# An antibody Fv against the thioesterase EntH

An aspartate in a surface loop of EntH, the proofreading thioesterase of Citrobacter koseri, meets both chains of the antibody Fv considered here. Nearby, a helix offers further acidic side chains and small nonpolar surfaces. Every structure and outcome described is computed, and no binding has been measured.

Target sequence: MIWKRHLTLDELNATSLNTMVAHLAIVYTRLGDDVLEAEMPVDARTHQPFGLLHGGASAALAETLGSMAGYLMTRDGQCVVGTELNATHHRAVSQGKVRGVCQPLHLGRQSQSWEIVIFDEQGRRCCTCRLGTAVMG

Starting design: VH: QVELVQSGAEVKKPGESLKISCKGSGYTLINPYAGWVRQAPGKGLEWMGEININIGKAEYSPSFQGQVTISADKSISTAYLQWSSLKASDTAMYYCARRFGQELAYRYWGQGTLVTVSS VL: DIALTQPASVSGSPGQSITISCTGTSSDFGKIIAVSWYQQHPGKAPKLMIYESSSRPSGVSNRFSGSKSGNTASLTISGLQAEDEADYYCSSVASKKYRRVFGGGTKLTVL

Backbone model:
């Protein structure tokens, strides 16, 4: 495992309580050796005005995953902040849920880069994201 | 360095109002949550509630919901705990506490404010 | 609401190891998670000793260690020293609701 902090999924999801992450019903579902995954519903909580998954909600899922993964790569006394997010939307989603998959692109001492790919229930790529983070502390 | 400096000790009578404060300094990151923790004389720690200083939204323990008001002034990095009508049972030490980064634990603690309410 | 049960007191002699338990008693709010431990000397503010069940802040002696099994967390102090005499509190966040809870506290006496 690449992670420097060893949290359970329940502990990860507790960080979301009383925040936007819980408001969007984002739930972390898997922490693997070098990957963090989460799901987000596609419904009134995340819809844009025409009933499709809001691109901003996809971006929020990506930011959430990358920031948490970045935190898990820090030691005591360190934290991370997002510095940039790029999102390319490939495919509309109107219902069900999406799954975000976050993996490292670069793990530097002062900066990190994460890739987050978002899939629909059929496993089709719906959004490709890159999150940069700064390591603080 | 992060420092939490609380307002000074208070001696009050039942029925009086009170607002105590907790000012953070050196806090360049970003966890916006400030908690209040009560400790009655000779007793343990009790979580009263927590406020997001950036948006002013407080969450309360059920035991304290409706009993106190937790508020904040983001411009001076200060959280407040307020009573509209003090009771003798409010006599306690009150701590503020803050989280670091993405951590859930209270890493930073104020020095405490002793509130004495006597008839 | 979730409750955390700790023994009221524990004691040990200098050099010994002691363990303080912290057990969650309510299933309504899920499991105890992100357990933290605080040391409090008389007249002083609490000090964070363990967070995230087993992580130790910089500046805290490696004589202090934390663990969690099921719904019980443990704080272990090895090589007990006179300055370890204090009250110790566990704390947890409920996994299903936004609630933070402290245990009742354990008074550690060093004999």
């Amino acid at each position: 495992m690449i992670w420097k902090r060893h949290l359970t999924l329940d502990e990860l999801n507790a960080t979301s309580l009383n925040t936007m992450v819980a408001h969007l019903a984002i739930v972390y579902t898997r922490l693997g050796d070098d990957v963090l995954e989460a799901e987000m519903p596609v419904d009134a909580r995340t819809h844009q005005p025409f009933g499709l998954l809001h691109g901003g909600a996809s971006a929020a899922l990506a930011e959430t995953l990358g920031s948490m993964a970045g935190y898990l790569m820090t030691r005591d006394g360190q934290c991370v902040v997002g510095t940039e997010l790029n999102a390319t939307h490939h495919r509309a989603v109107s219902q069900g849920k999406v799954r975000g998959v976050c993996q490292p692109l670069h793990l530097g001492r002062q900066s990190q880069s994460w890739e987050i790919v978002i899939f629909d229930e059929q496993g089709r790529r719906c959004c490709t994201c890159r999150l940069g983070t700064a390591v603080m502390g | 360095q992060v420092e939490l400096v609380q307002s000074g000790a208070e001696v009050k009578k039942p029925g009086e109002s009170l607002k105590i404060s907790c000012k953070g300094s050196g806090y360049t990151l970003i966890n916006p949550y400030a908690g209040w923790v009560r400790q009655a004389p000779g007793k343990g720690l009790e979580w009263m509630g927590e406020i997001n200083i950036n948006i002013g939204k407080a969450e309360y323990s059920p035991s304290f919901q409706g009993q106190v008001t937790i508020s904040a002034d983001k411009s001076i990095s200060t959280a407040y705990l307020q009573w509209s009508s003090l009771k003798a049972s409010d006599t306690a030490m009150y701590y503020c506490a803050r989280r670091f980064g993405q951590e859930l634990a209270y890493r930073y603690w104020g020095q405490g404010t002793l509130v004495t309410v006597s008839s | 609401d979730i409750a955390l049960t700790q023994p009221a007191s524990v004691s040990g002699s200098p050099g010994q190891s002691i363990t303080i338990s912290c057990t969650g008693t309510s299933s309504d709010f899920g499991k105890i998670i992100a357990v933290s431990w605080y040391q409090q000397h008389p007249g002083k503010a609490p000090k964070l000793m363990i967070y995230e069940s087993s992580s130790r802040p910089s500046g805290v002696s490696n004589r202090f260690s934390g663990s969690k099994s099921g719904n019980t967390a443990s704080l272990t102090i090895s090589g007990l020293q006179a300055e370890d005499e204090a009250d110790y509190y566990c704390s947890s966040v409920a996994s299903k609701k936004y609630r933070r809870v402290f245990g009742g506290g354990t008074k550690l006496t060093v004999l």

Binder residues are marked HC (heavy chain) or LC (light chain) and numbered sequentially along each chain. Unmarked residues belong to EntH.

At the start, the loop aspartate, Asp76, forms a salt bridge with HC Arg107 and hydrogen bonds with LC Tyr51 and the backbone of LC Ser58. CDR-L1 lies along the helix at Asp10, Glu11 and Ala14, while CDR-H3 reaches Tyr71 and the stretch from Gly77 to Val80.

## Variant 1: HC Ala34 to Val, HC Gln102 to Phe, LC Tyr98 to Pro

With these three swaps, predicted affinity is higher, and the variant becomes the current lead. In CDR-H3, HC Gln102 rests on Tyr71 and hydrogen-bonds to the Val80 backbone. Phenylalanine gives up that bond but lies against Ser67, Met68 and Tyr71, a patch that plausibly suits a nonpolar ring.

In CDR-L3, LC Pro98 keeps the tyrosine's contact with Asn18 but lets go of Leu17. HC position 34 has no lasting contact in either form. No single swap can take the credit.

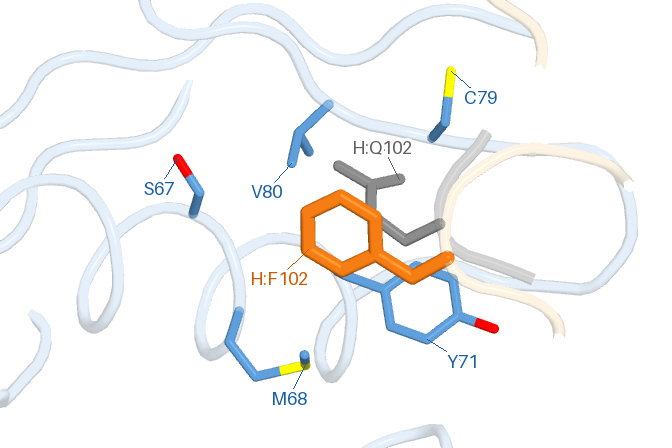
HC Gln102 to Phe near Ser67, Met68, Tyr71 and Val80, with the old side chain gray, the new one orange and target residues blue. Throughout, dashed lines are the polar contacts of just the one model drawn; a bond that most other predictions lack is treated as absent in the text.

## Variant 2: LC Arg56 to Asn, LC Pro98 to Tyr

This pair is expected to give a far weaker binder, so the current lead stands. LC position 56, in CDR-L2, only grazes Asp76 either way. LC Tyr98 regains Leu17, while HC Glu59 loses its hydrogen bond to Asn18 and CDR-L1 loses packing against Asp10 and Glu11. Other contacts form, but the bulky tyrosine may shift how the Fv sits on the helix. Its effect cannot be separated from that of the other swap.

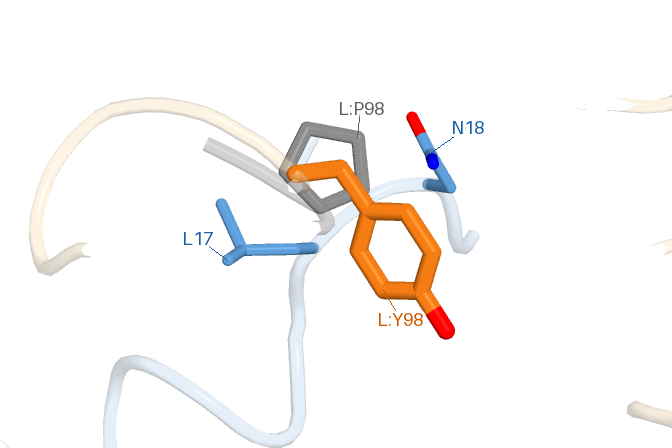
LC Pro98 to Tyr beside Leu17 and Asn18.

## Variant 3: LC Ala34 to Phe

Phenylalanine here raises predicted affinity slightly and is carried forward. In CDR-L1, LC Ala34 touches Glu11 and hydrogen-bonds to it through the backbone. The ring preserves both interactions and extends to Leu7 and Thr15, probably burying more nonpolar surface. Elsewhere, LC Glu52 gains a salt bridge to Arg5, though HC Phe100 slips off Gln78 and Cys79.

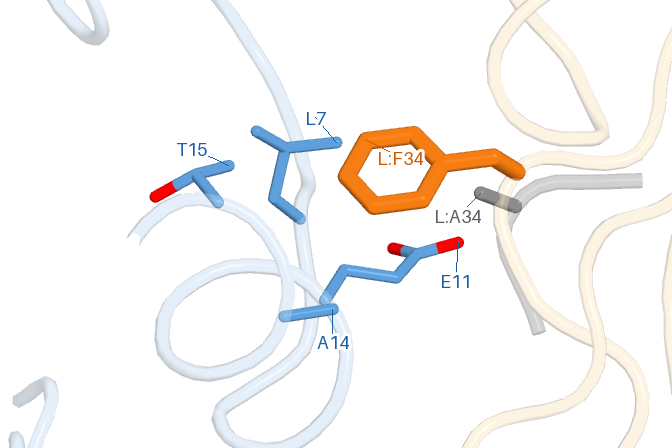
LC Ala34 to Phe among Leu7, Glu11, Ala14 and Thr15.

## Variant 4: HC Leu29 to Phe, LC Lys31 to Thr, LC Ala94 to Ser

Predicted affinity is about the same after these swaps, and none is kept. HC Leu29 in CDR-H1 lies against Cys79 and Met136, whereas phenylalanine finds no stable partner. LC Thr31 loses the lysine's salt bridge to Asp10, and LC Ser94 merely brushes Ala14 and Leu17. New heavy-chain contacts with Asn18, Gln78 and Val80 may offset the losses.

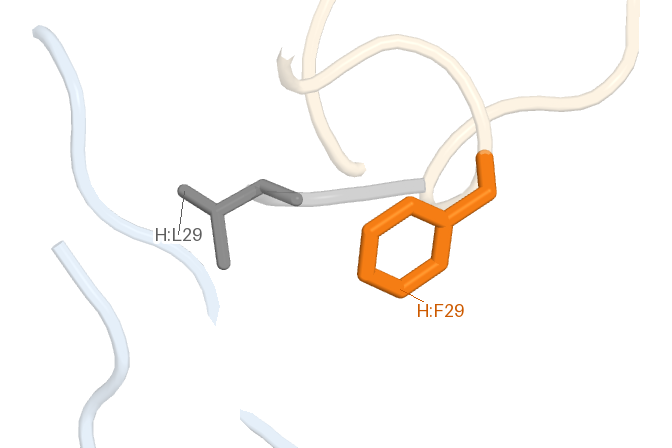
HC Leu29 to Phe, with the old binder laid onto the new pose and no target residue near enough to draw.

## Variant 5: LC Ile33 to Arg, LC Arg56 to Tyr, LC Pro57 to Lys

Together these swaps make predicted affinity much lower, and they are dropped. In the current lead, LC Ile33 leans on Glu11, while the two CDR-L2 residues skim Asp76. The variant cannot be placed reliably on the target, so its contacts offer no explanation.

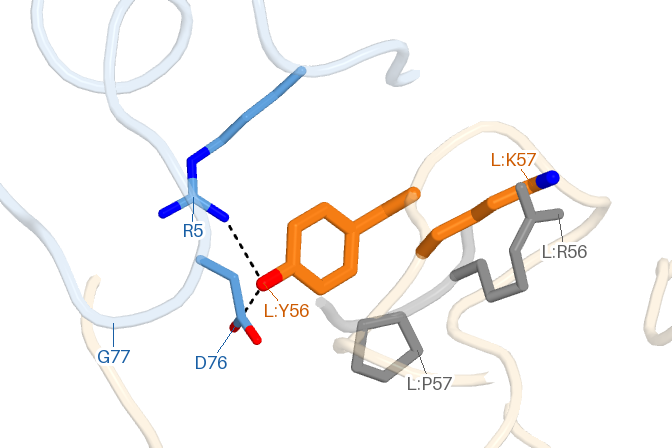
LC Arg56 to Tyr and LC Pro57 to Lys near Arg5, Asp76 and Gly77, with the old binder laid onto the new pose.

## Variant 6: LC Tyr51 to Asn

The asparagine variant is expected to be a weaker binder, so tyrosine stays. This framework tyrosine both hydrogen-bonds to Asp76 and presses against it. Asparagine supplies only the bond, and the LC Ser58 backbone also loses its hold on Asp76. The aspartate appears to benefit from a close-fitting ring as well as a polar partner.

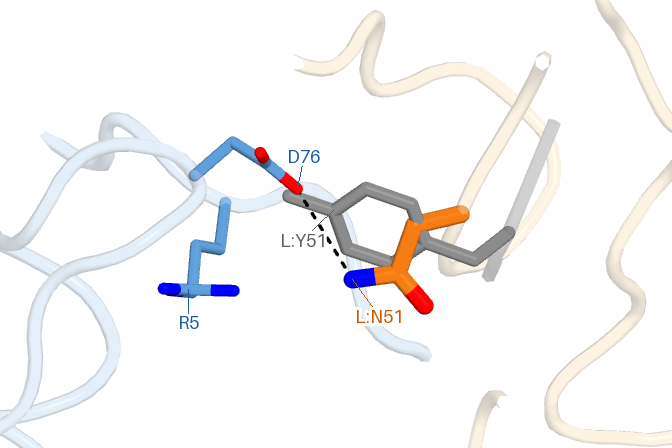
LC Tyr51 to Asn beside Arg5 and Asp76.

## Variant 7: HC Phe102 to Met, LC Phe34 to Asn, LC Ser58 to Lys

These swaps leave predicted affinity essentially level, and the current lead remains. HC Met102 retains the contact with Tyr71 and adds Met68, suggesting that a flexible nonpolar chain can stand in for the ring. LC Asn34 gives up Leu7 and Thr15 but still holds Glu11. LC position 58 bonds to Asp76 through its backbone, which lysine does too.

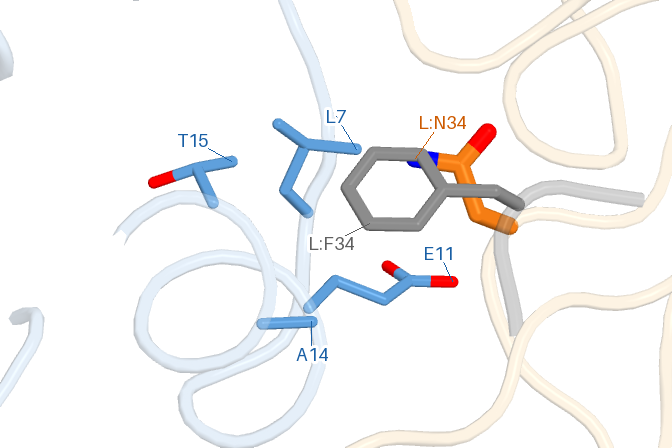
LC Phe34 to Asn among Leu7, Glu11, Ala14 and Thr15.

## Variant 8: HC Phe100 to His

Histidine is expected to make a slightly stronger binder, and it enters the current lead. HC Phe100 in CDR-H3 sits against Gly77. Histidine keeps that contact and adds a hydrogen bond to the glycine backbone. A polar ring may suit this exposed main chain, although HC Leu29 loses touch with Met136.

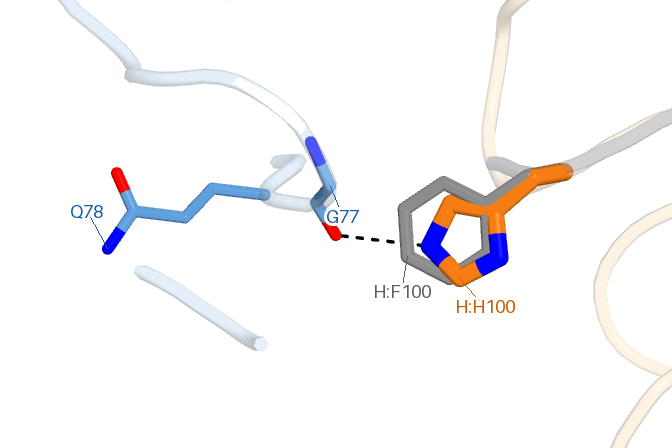
HC Phe100 to His next to Gly77 and Gln78.

## Variant 9: LC Phe34 to Ala, LC Pro98 to Tyr

Predicted affinity is far lower with both starting residues restored, and neither is retained. Alanine lacks the ring that covers Leu7 and Thr15, while tyrosine adds bulk where proline scarcely reaches Leu17 and Asn18. No dependable pose emerges to explain the drop. Since the ring brings only a slight gain in variant 3, and LC Tyr98 also features in variant 2, suspicion falls on the tyrosine.

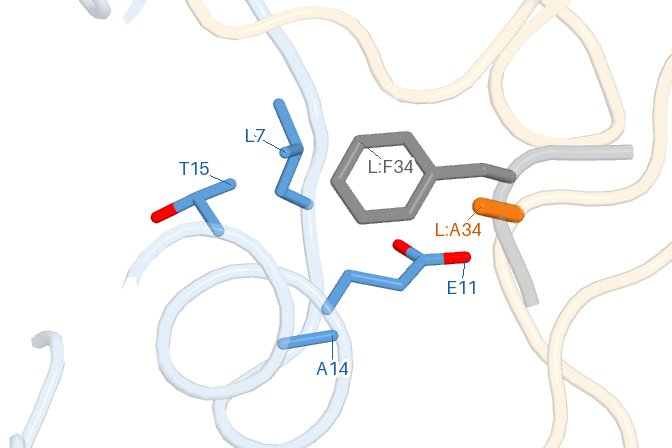
LC Phe34 to Ala with Leu7, Glu11, Ala14 and Thr15.

## Variant 10: LC Ile32 to Leu, LC Ile33 to Ala, LC Phe34 to Pro

A weaker binder is expected from these adjacent CDR-L1 swaps, so the current lead holds. LC Pro34 touches Glu11 and Ala14 but misses Leu7 and Thr15. The backbone bond to Glu11 also disappears, consistent with proline's lack of an amide hydrogen.

LC Ala33 loses the isoleucine's packing on Glu11, LC Leu32 hardly reaches the helix, and the salt bridge from LC Lys31 to Asp10 breaks. Any of these changes could contribute.

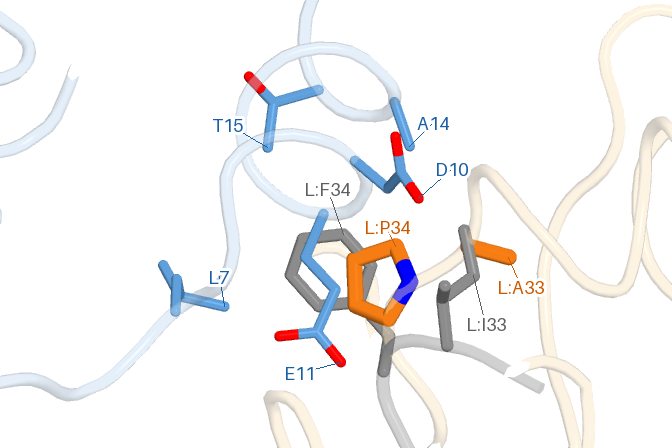
LC Phe34 to Pro and LC Ile33 to Ala facing Leu7, Asp10, Glu11, Ala14 and Thr15.

## Variant 11: HC His100 to Phe, LC Ile33 to Leu

This pair gives higher predicted affinity and becomes the current lead. HC Phe100 stays against Gly77 without the hydrogen bond. LC Leu33 covers both Asp10 and Glu11, where isoleucine reaches only Glu11, and LC Lys31 now also packs against Asp10.

The design differs from variant 3 only by this leucine and is predicted to bind more strongly, which points to leucine as the source of the gain. Branching farther from the backbone may let it fit the carbon stems of the two acids better.

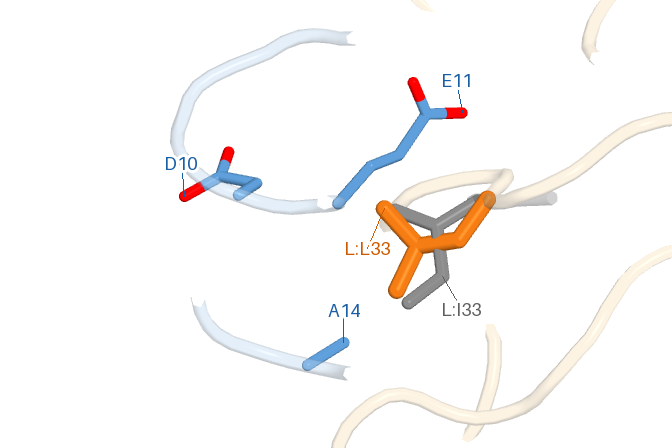
LC Ile33 to Leu against Asp10, Glu11 and Ala14.

## Variant 12: HC Asn31 to Ser, HC Glu103 to Gln, LC Phe34 to Leu

Predicted affinity is lower with these swaps, which are set aside. HC Glu103 in CDR-H3 pairs with Arg5 but lies near the like charge of Asp76. Glutamine removes that repulsion and hydrogen-bonds to Tyr71, yet Arg5 loses its salt bridges to both this position and LC Glu52.

LC Leu34 keeps Glu11 but falls short of Leu7 and Thr15, and HC position 31 makes no regular contact either way. The lost charge pairs and reduced packing are both plausible causes.

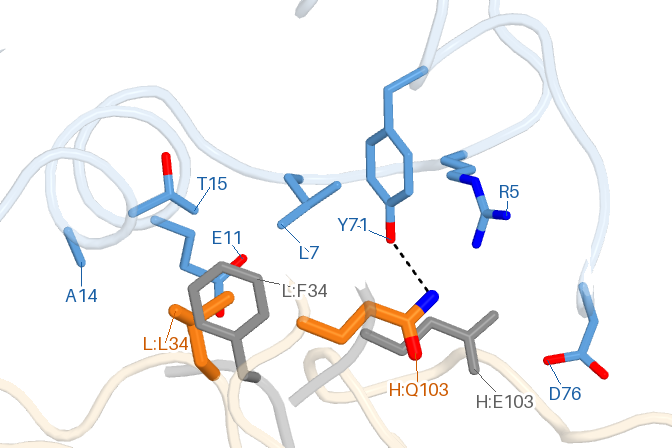
LC Phe34 to Leu and HC Glu103 to Gln with Arg5, Leu7, Glu11, Thr15, Tyr71 and Asp76.

## Variant 13: LC Lys96 to Val

Valine makes no appreciable difference to predicted affinity and is not adopted. Both side chains at this CDR-L3 position only brush Leu17. LC Pro98 settles against that leucine without evident benefit.

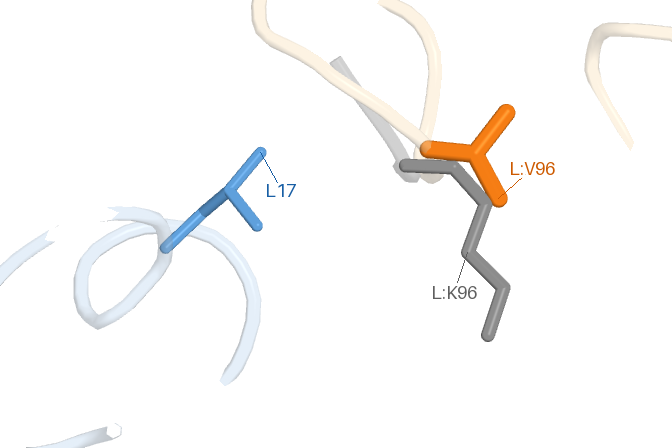
LC Lys96 to Val near Leu17.

## Variant 14: LC Lys97 to Val

With this swap, the Fv is expected to bind about as well as the current lead, which is kept. Lysine and valine alike make only glancing contact with Leu17, so this position probably contributes little.

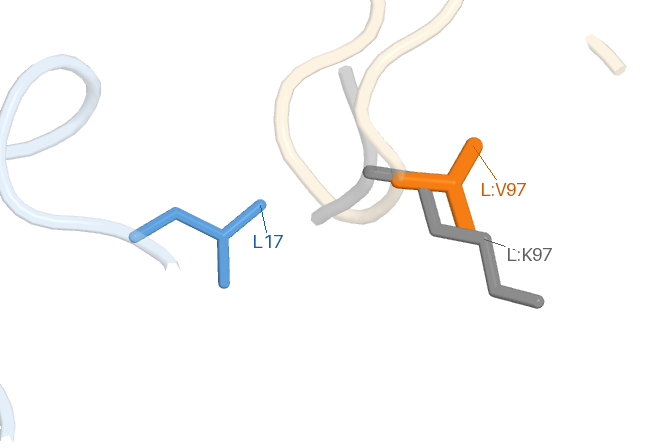
LC Lys97 to Val near Leu17.

## The resulting design

Variant 11 is the best design overall, with a confidently modelled interface and far higher predicted affinity than the start. It differs from the start by HC Val34, HC Phe102, LC Leu33, LC Phe34 and LC Pro98.

Final design: VH: QVELVQSGAEVKKPGESLKISCKGSGYTLINPYVGWVRQAPGKGLEWMGEININIGKAEYSPSFQGQVTISADKSISTAYLQWSSLKASDTAMYYCARRFGFELAYRYWGQGTLVTVSS VL: DIALTQPASVSGSPGQSITISCTGTSSDFGKILFVSWYQQHPGKAPKLMIYESSSRPSGVSNRFSGSKSGNTASLTISGLQAEDEADYYCSSVASKKPRRVFGGGTKLTVL

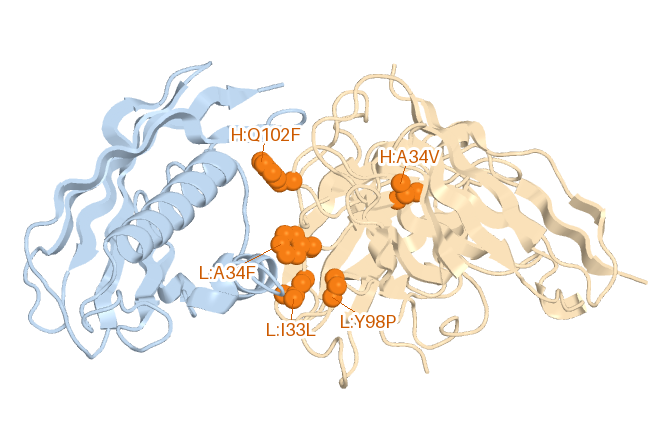
The whole final complex, with EntH pale blue, the binder pale orange and side chains that differ from the start as orange spheres.

## What EntH wants from a binder

The predictions favor nonpolar packing bordered by complementary charges. On the helix, they favor leucine at LC 33 and, more modestly, phenylalanine at LC 34, with its backbone free to bond to Glu11. LC Lys31 and LC Lys68 pair with Asp10 and Glu11, respectively.

At Tyr71, a large nonpolar residue at HC 102 appears suitable, though phenylalanine and methionine are judged only alongside other swaps. Gly77 accepts a ring at HC 100, with a slight edge for histidine in the one direct comparison. Asp76 is held by LC Tyr51, HC Arg107 and the LC Ser58 backbone, and Arg5 by HC Glu103 and LC Glu52.

The predictions disfavor shrinking LC Tyr51 to asparagine. Less certainly, because the swaps come in groups, they argue against tyrosine at LC 98, proline at LC 34, arginine or alanine at LC 33, and removing the charge at HC 103.